Antibody Fv designs against a DUF427 domain-containing protein

The antibody covers a surface of strands and loops on the DUF427 domain-containing protein, including a glutamate, a loop bearing a tryptophan, and a patch of aromatic side chains. All structures and outcomes here come from computer prediction, with nothing measured at the bench.

Target sequence: MGNKNSRPSAKSGGASMKSASWNGATLASSDKTEVVEGNQYFPPESLKREYLEASTTTSTCPWKGQAHYYNLKVDGKVNKDAAFYYPQPKDAAKQIKDHVAFWKGVTVK

Starting Fv: VH: QVQLQESGAGLVKPSETLSLTCGVAGGSISGYSWSWIRQPPGKGLEWIGEIYPDGSTNYNPSLKSRVTISVDTSKSQFSLKLSSVTAADTAVYYCARVRYKHMDPIGFDYWGQGTLVTVSS VL: DIQMTQSPSILSASVGDRVTITCRASQSLTNSVAWYQQKPGKAPTLVIYDSSTLQSGVPSRFSGTESGTEFTLTISSLQPDDFATYYCQQTGGYPFTFGQGTKLEIK

Numbering is sequential along each chain rather than following an antibody scheme. Each design is made from and compared with the incumbent, the best so far.

1. Changing heavy-chain methionine 103 to aspartate, in CDR-H3, leaves predicted binding essentially unchanged. Methionine lies against target Ser59, Thr60 and Cys61. Aspartate keeps the Cys61 contact, forms a salt bridge with target Lys64 and hydrogen-bonds to target Tyr86, but approaches the like-charged target Glu37. Gains and costs may cancel, and the starting Fv remains the incumbent.

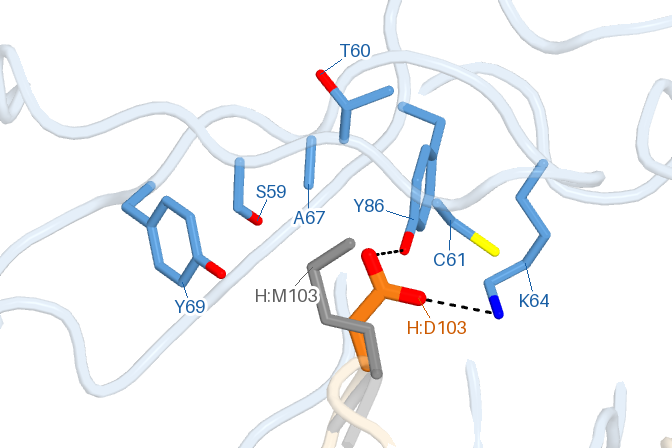
Heavy-chain methionine 103 (old, gray) to aspartate (new, orange), with target residues including Cys61, Lys64 and Tyr86 in blue. In every panel, a dashed line is a polar contact in that particular model; the text counts only contacts that most of the models share.

2. With heavy-chain glycine 31 to tryptophan, proline 53 to methionine and lysine 101 to methionine, the modelled interaction gets weaker. The original residues, one in each heavy-chain CDR, contact target Glu37, Trp63 and Trp103 respectively. The new complex cannot be placed reliably, so the cause is unknown.

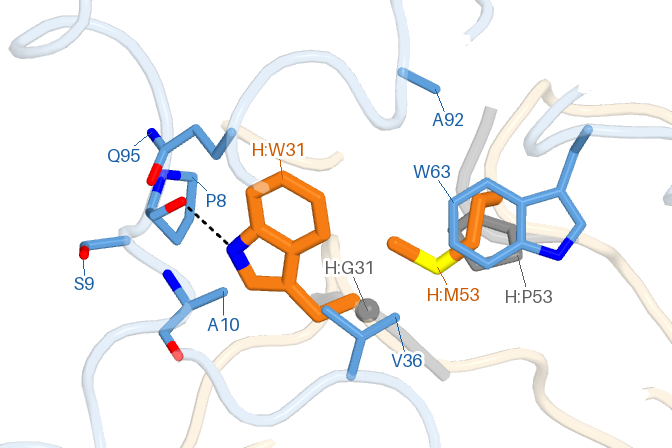
Heavy-chain glycine 31 to tryptophan and proline 53 to methionine, with target Val36, Trp63 and Gln95.

3. Heavy-chain proline 53 to lysine with histidine 102 to valine is expected to hurt. Proline rests on target Trp63, while histidine hydrogen-bonds to target Tyr69 and sits among Tyr69, Phe84 and Trp103. Valine's side chain cannot make that bond, but the new structure is too uncertain to assign blame.

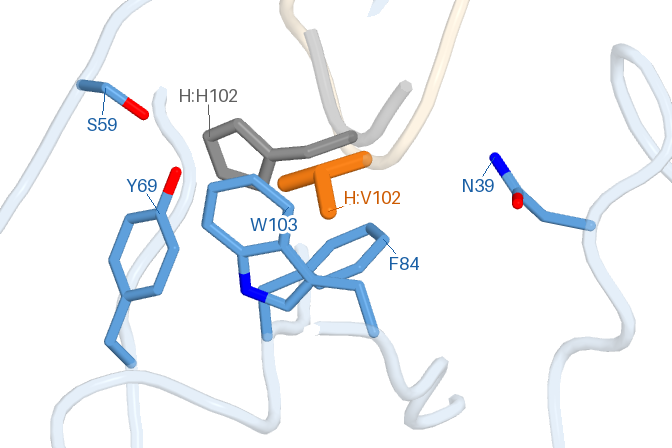
Heavy-chain histidine 102 to valine, with target Tyr69, Phe84 and Trp103.

4. For heavy-chain tyrosine 100 to histidine and histidine 102 to isoleucine, predicted binding is reduced. These replace one ring lying against target Glu37 and another in the aromatic patch. No dependable structure shows what the replacements do.

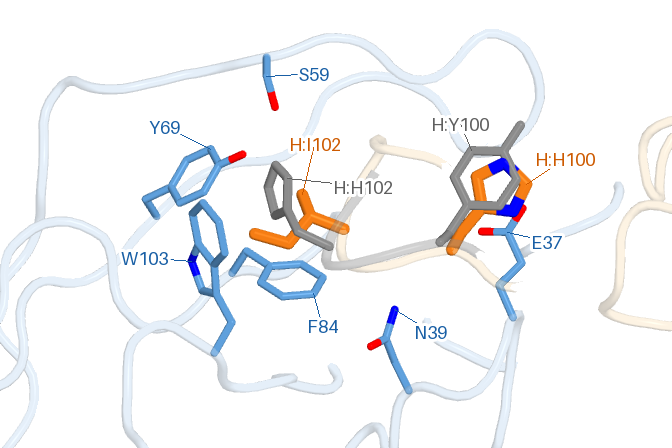
Heavy-chain tyrosine 100 to histidine and histidine 102 to isoleucine, with target Glu37, Tyr69 and Trp103.

5. Together, heavy-chain glycine 31 to methionine, tyrosine 100 to arginine and lysine 101 to serine are expected to enhance affinity. Methionine keeps glycine's backbone hydrogen bond to target Glu37 and reaches target Gln95. Where tyrosine only rested on Glu37, arginine adds a salt bridge and a backbone hydrogen bond. Serine gives up lysine's contact with target Trp103 and just grazes target Asn39. Charge pairing plausibly contributes, though it is not isolated here. All three carry forward.

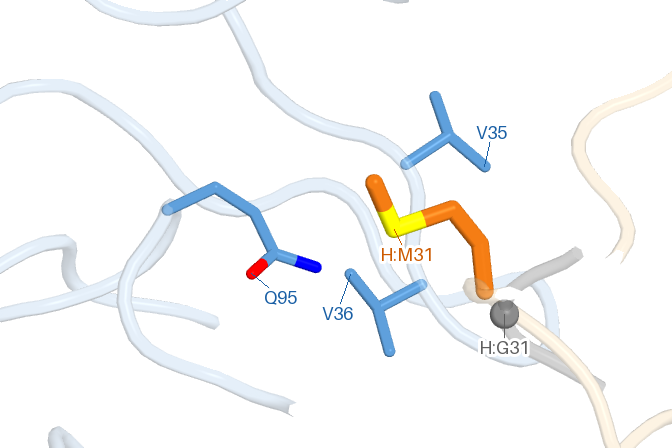
Heavy-chain glycine 31 to methionine, with target Val35, Val36 and Gln95.

6. Heavy-chain methionine 103 to aspartate plus isoleucine 106 to glycine makes the modelled interaction stronger, and both are kept. Aspartate retains methionine's contacts and hydrogen-bonds to target Ser59 and the Thr60 backbone. Neither residue at heavy-chain 106 steadily touches the target. Nearby, heavy-chain Tyr52 gains target Pro62, while heavy-chain His102 loses target Asn39 and Tyr69. Since aspartate was neutral in design 1, the gain may depend on a more flexible CDR-H3 or on the design 5 substitutions.

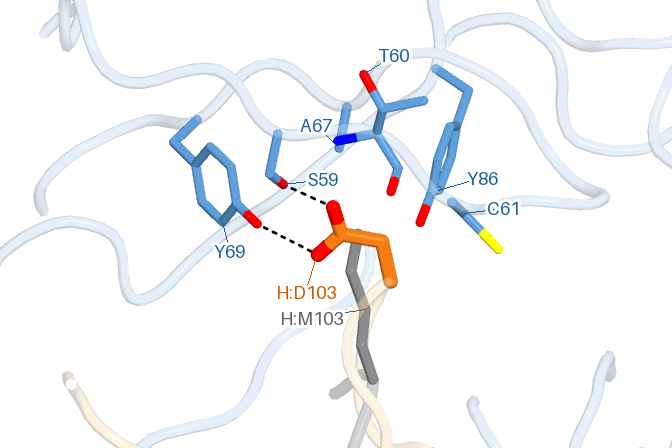
Heavy-chain methionine 103 to aspartate, with target Ser59, Thr60 and Cys61.

7. With heavy-chain tyrosine 52 to histidine, in CDR-H2, predicted binding is improved. Both rings lie against target Pro62 and Trp63. The smaller one may fit better, but the contacts do not explain the gain. Histidine joins the incumbent.

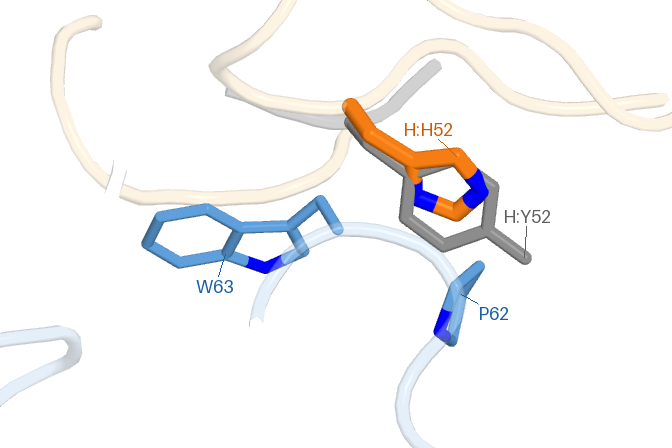
Heavy-chain tyrosine 52 to histidine, with target Pro62 and Trp63.

8. Heavy-chain aspartate 103 to leucine with light-chain tyrosine 94 to alanine is expected to reduce affinity. Leucine touches target Ser59, Thr60 and Cys61 but loses aspartate's hydrogen bonds to these and to target Tyr86. Alanine drops a glancing CDR-L3 contact with target Pro62. The missing bonds may matter, although the two effects cannot be separated.

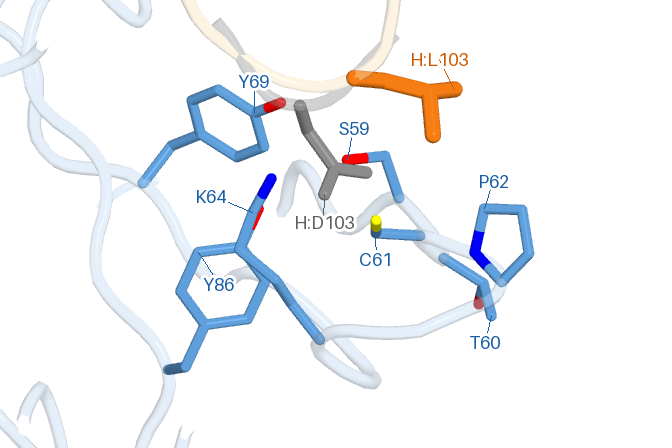
Heavy-chain aspartate 103 to leucine, with target Ser59, Cys61 and Tyr86.

9. After heavy-chain proline 53 to lysine, light-chain asparagine 31 to aspartate and light-chain aspartate 50 to asparagine, the modelled interaction gets much weaker. Proline's contact with target Trp63 disappears, as do both light-chain contacts with target Trp103, one already faint. The antibody shifts, perhaps because its hold on both tryptophans loosens.

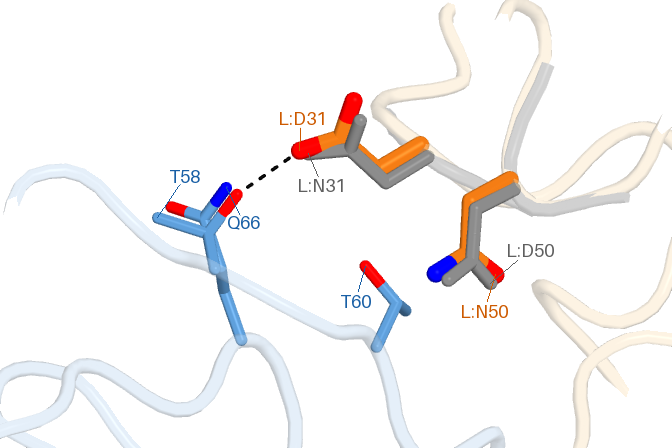
Light-chain asparagine 31 to aspartate and aspartate 50 to asparagine, with the old binder overlaid on the new pose and target Thr58, Thr60 and Gln66 shown.

10. Heavy-chain glycine 55 to serine with aspartate 103 to proline is expected to help. Position 55 makes no lasting target contact either way. Proline trades aspartate's hydrogen bonds for a seat against target Ala67, Tyr69, Phe84 and Tyr86, and heavy-chain Arg100 gains target Cys61. A compact nonpolar ring may suit these aromatics and stiffen CDR-H3, though serine could also contribute. Both enter the incumbent.

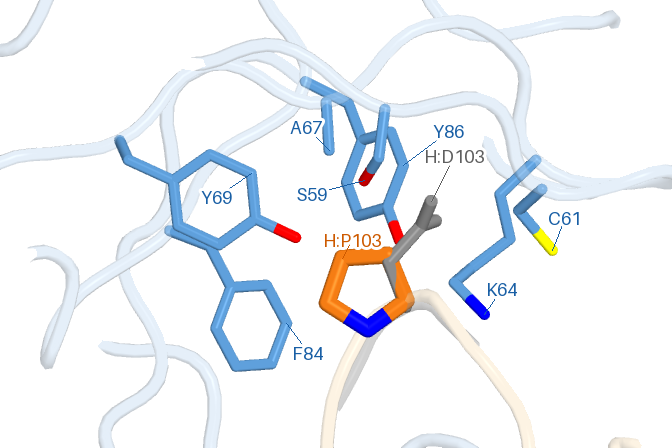
Heavy-chain aspartate 103 to proline, with target Ala67, Tyr69, Phe84 and Tyr86.

11. With heavy-chain proline 53 to valine, aspartate 54 to serine and arginine 100 to tyrosine, predicted binding is greatly reduced. Valine leaves target Trp63 and serine only brushes it. Tyrosine still lies against target Glu37 and Cys61, without the salt bridge. A new hydrogen bond from heavy-chain Ser33 to target Trp63 apparently cannot compensate.

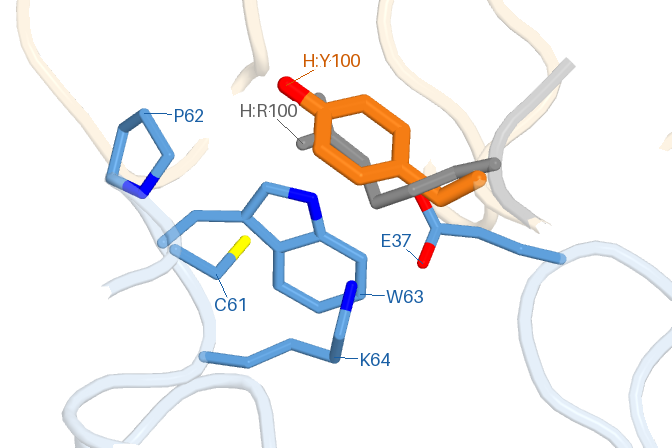
Heavy-chain arginine 100 to tyrosine, with target Glu37, Cys61 and Lys64.

12. Heavy-chain aspartate 54 to glycine and proline 103 to aspartate are expected to reduce affinity sharply. Position 103 leaves the aromatics and again hydrogen-bonds to target Ser59 and Thr60. The antibody moves, with heavy-chain positions 53 and 54 losing target Trp63 and heavy-chain His52 losing target Pro62. Since aspartate at 103 served earlier incumbents, the loosened CDR-H2 probably shares responsibility.

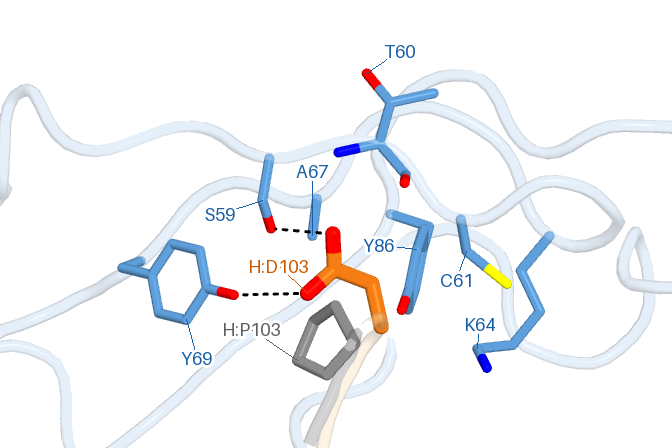
Heavy-chain proline 103 to aspartate, with target Ser59, Thr60 and Tyr69.

13. Changing heavy-chain tyrosine 32 to asparagine, in CDR-H1, makes the modelled interaction weaker. Tyrosine lies along target Glu37 and hydrogen-bonds to the backbone of target Gly38. Asparagine only skims the glutamate and seems too short for either job.

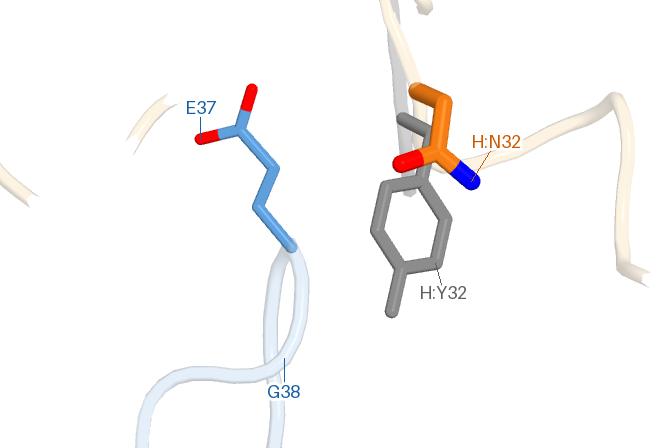
Heavy-chain tyrosine 32 to asparagine, with target Glu37 and Gly38.

14. Combining heavy-chain aspartate 54 to isoleucine, arginine 100 to lysine and proline 103 to methionine is expected to hurt badly. The original residues engage target Trp63, Glu37 and the aromatic patch respectively. Lysine preserves the positive charge, but without a trustworthy structure the loss cannot be traced.

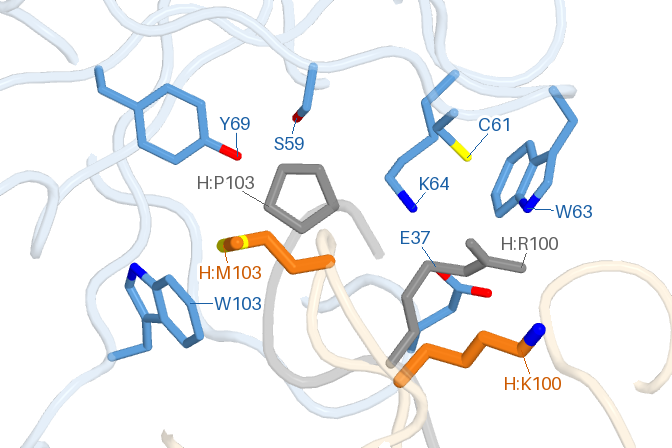
Heavy-chain arginine 100 to lysine and proline 103 to methionine, with target Glu37, Cys61 and Tyr69.

15. For heavy-chain histidine 52 to methionine, predicted binding is reduced. Methionine still touches target Pro62 and Trp63, and heavy-chain Tyr32 even adds packing with target Gly38. The contacts offer no explanation, though a small flat ring may fit better than a flexible chain.

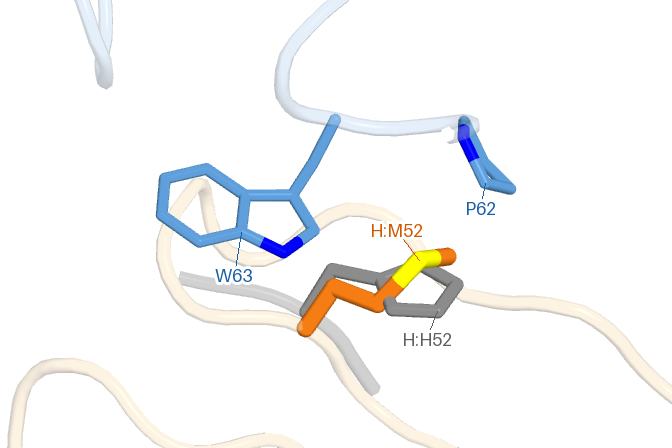
Heavy-chain histidine 52 to methionine, with target Pro62 and Trp63.

16. With heavy-chain arginine 100 to valine, the modelled interaction gets far weaker. Valine still touches target Glu37 but loses the salt bridge, the contact with target Cys61 and a backbone hydrogen bond to target Asn39. This single substitution isolates arginine's importance, which probably comes from both charge and reach.

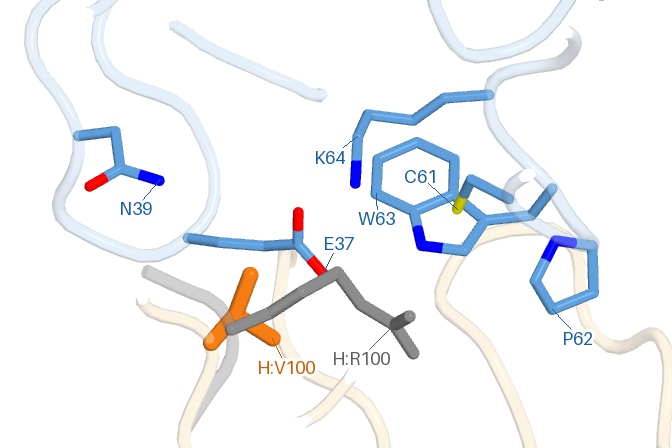
Heavy-chain arginine 100 to valine, with target Glu37, Asn39 and Cys61.

17. Heavy-chain serine 101 to leucine with proline 103 to lysine is expected to reduce affinity. Leucine firms up serine's faint contacts with target Phe84 and Trp103, and heavy-chain positions 101 and 102 gain hydrogen bonds. Lysine, however, touches only target Ser59, and heavy-chain Arg100 loses target Cys61. Losing proline's fit among the aromatics may outweigh the gains.

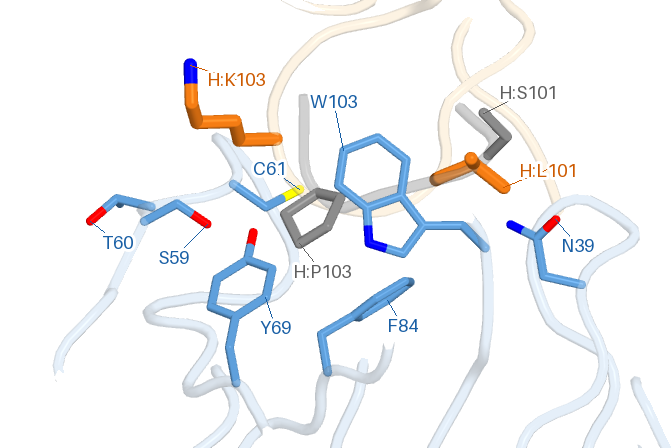
Heavy-chain serine 101 to leucine and proline 103 to lysine, with target Ser59, Phe84 and Trp103.

Design 10 is the best overall, with a confidently modelled interface and predicted binding far stronger than at the start. It carries heavy-chain Met31, His52, Ser55, Arg100, Ser101, Pro103 and Gly106, and no light-chain substitution.

Final Fv: VH: QVQLQESGAGLVKPSETLSLTCGVAGGSISMYSWSWIRQPPGKGLEWIGEIHPDSSTNYNPSLKSRVTISVDTSKSQFSLKLSSVTAADTAVYYCARVRRSHPDPGGFDYWGQGTLVTVSS VL: DIQMTQSPSILSASVGDRVTITCRASQSLTNSVAWYQQKPGKAPTLVIYDSSTLQSGVPSRFSGTESGTEFTLTISSLQPDDFATYYCQQTGGYPFTFGQGTKLEIK

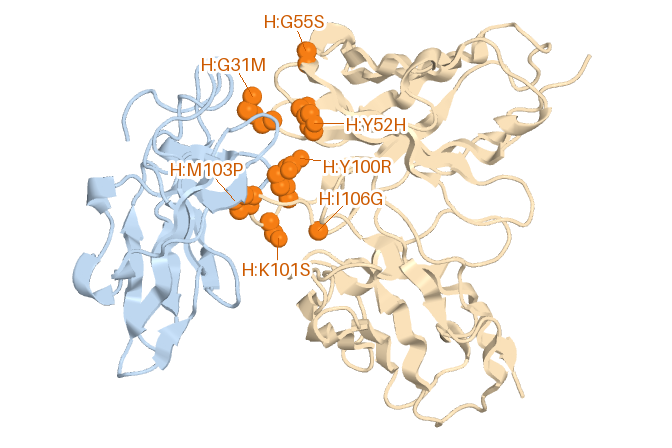
The final complex, with the target pale blue, the binder pale orange and side chains that differ from the start as orange spheres.

The predictions favor a binder that holds three parts of this target. Target Glu37 is best met by a long, positive arginine at heavy-chain 100, despite nearby target Lys64, and by tyrosine at heavy-chain 32. Single substitutions support both choices. At target Pro62 and Trp63, histidine outperforms tyrosine and methionine at heavy-chain 52, while heavy-chain Met31, Pro53 and Asp54 also touch the tryptophan. The aromatic patch appears to prefer compact rings, heavy-chain His102 and Pro103, with light-chain Asn31 against target Trp103.

The predictions argue against short side chains at heavy-chain 32 and 100, and against removing the positive charge at 100. Replacing heavy-chain Pro53, Asp54, His102 or Pro103 also looks unfavorable, although each is replaced only alongside other substitutions.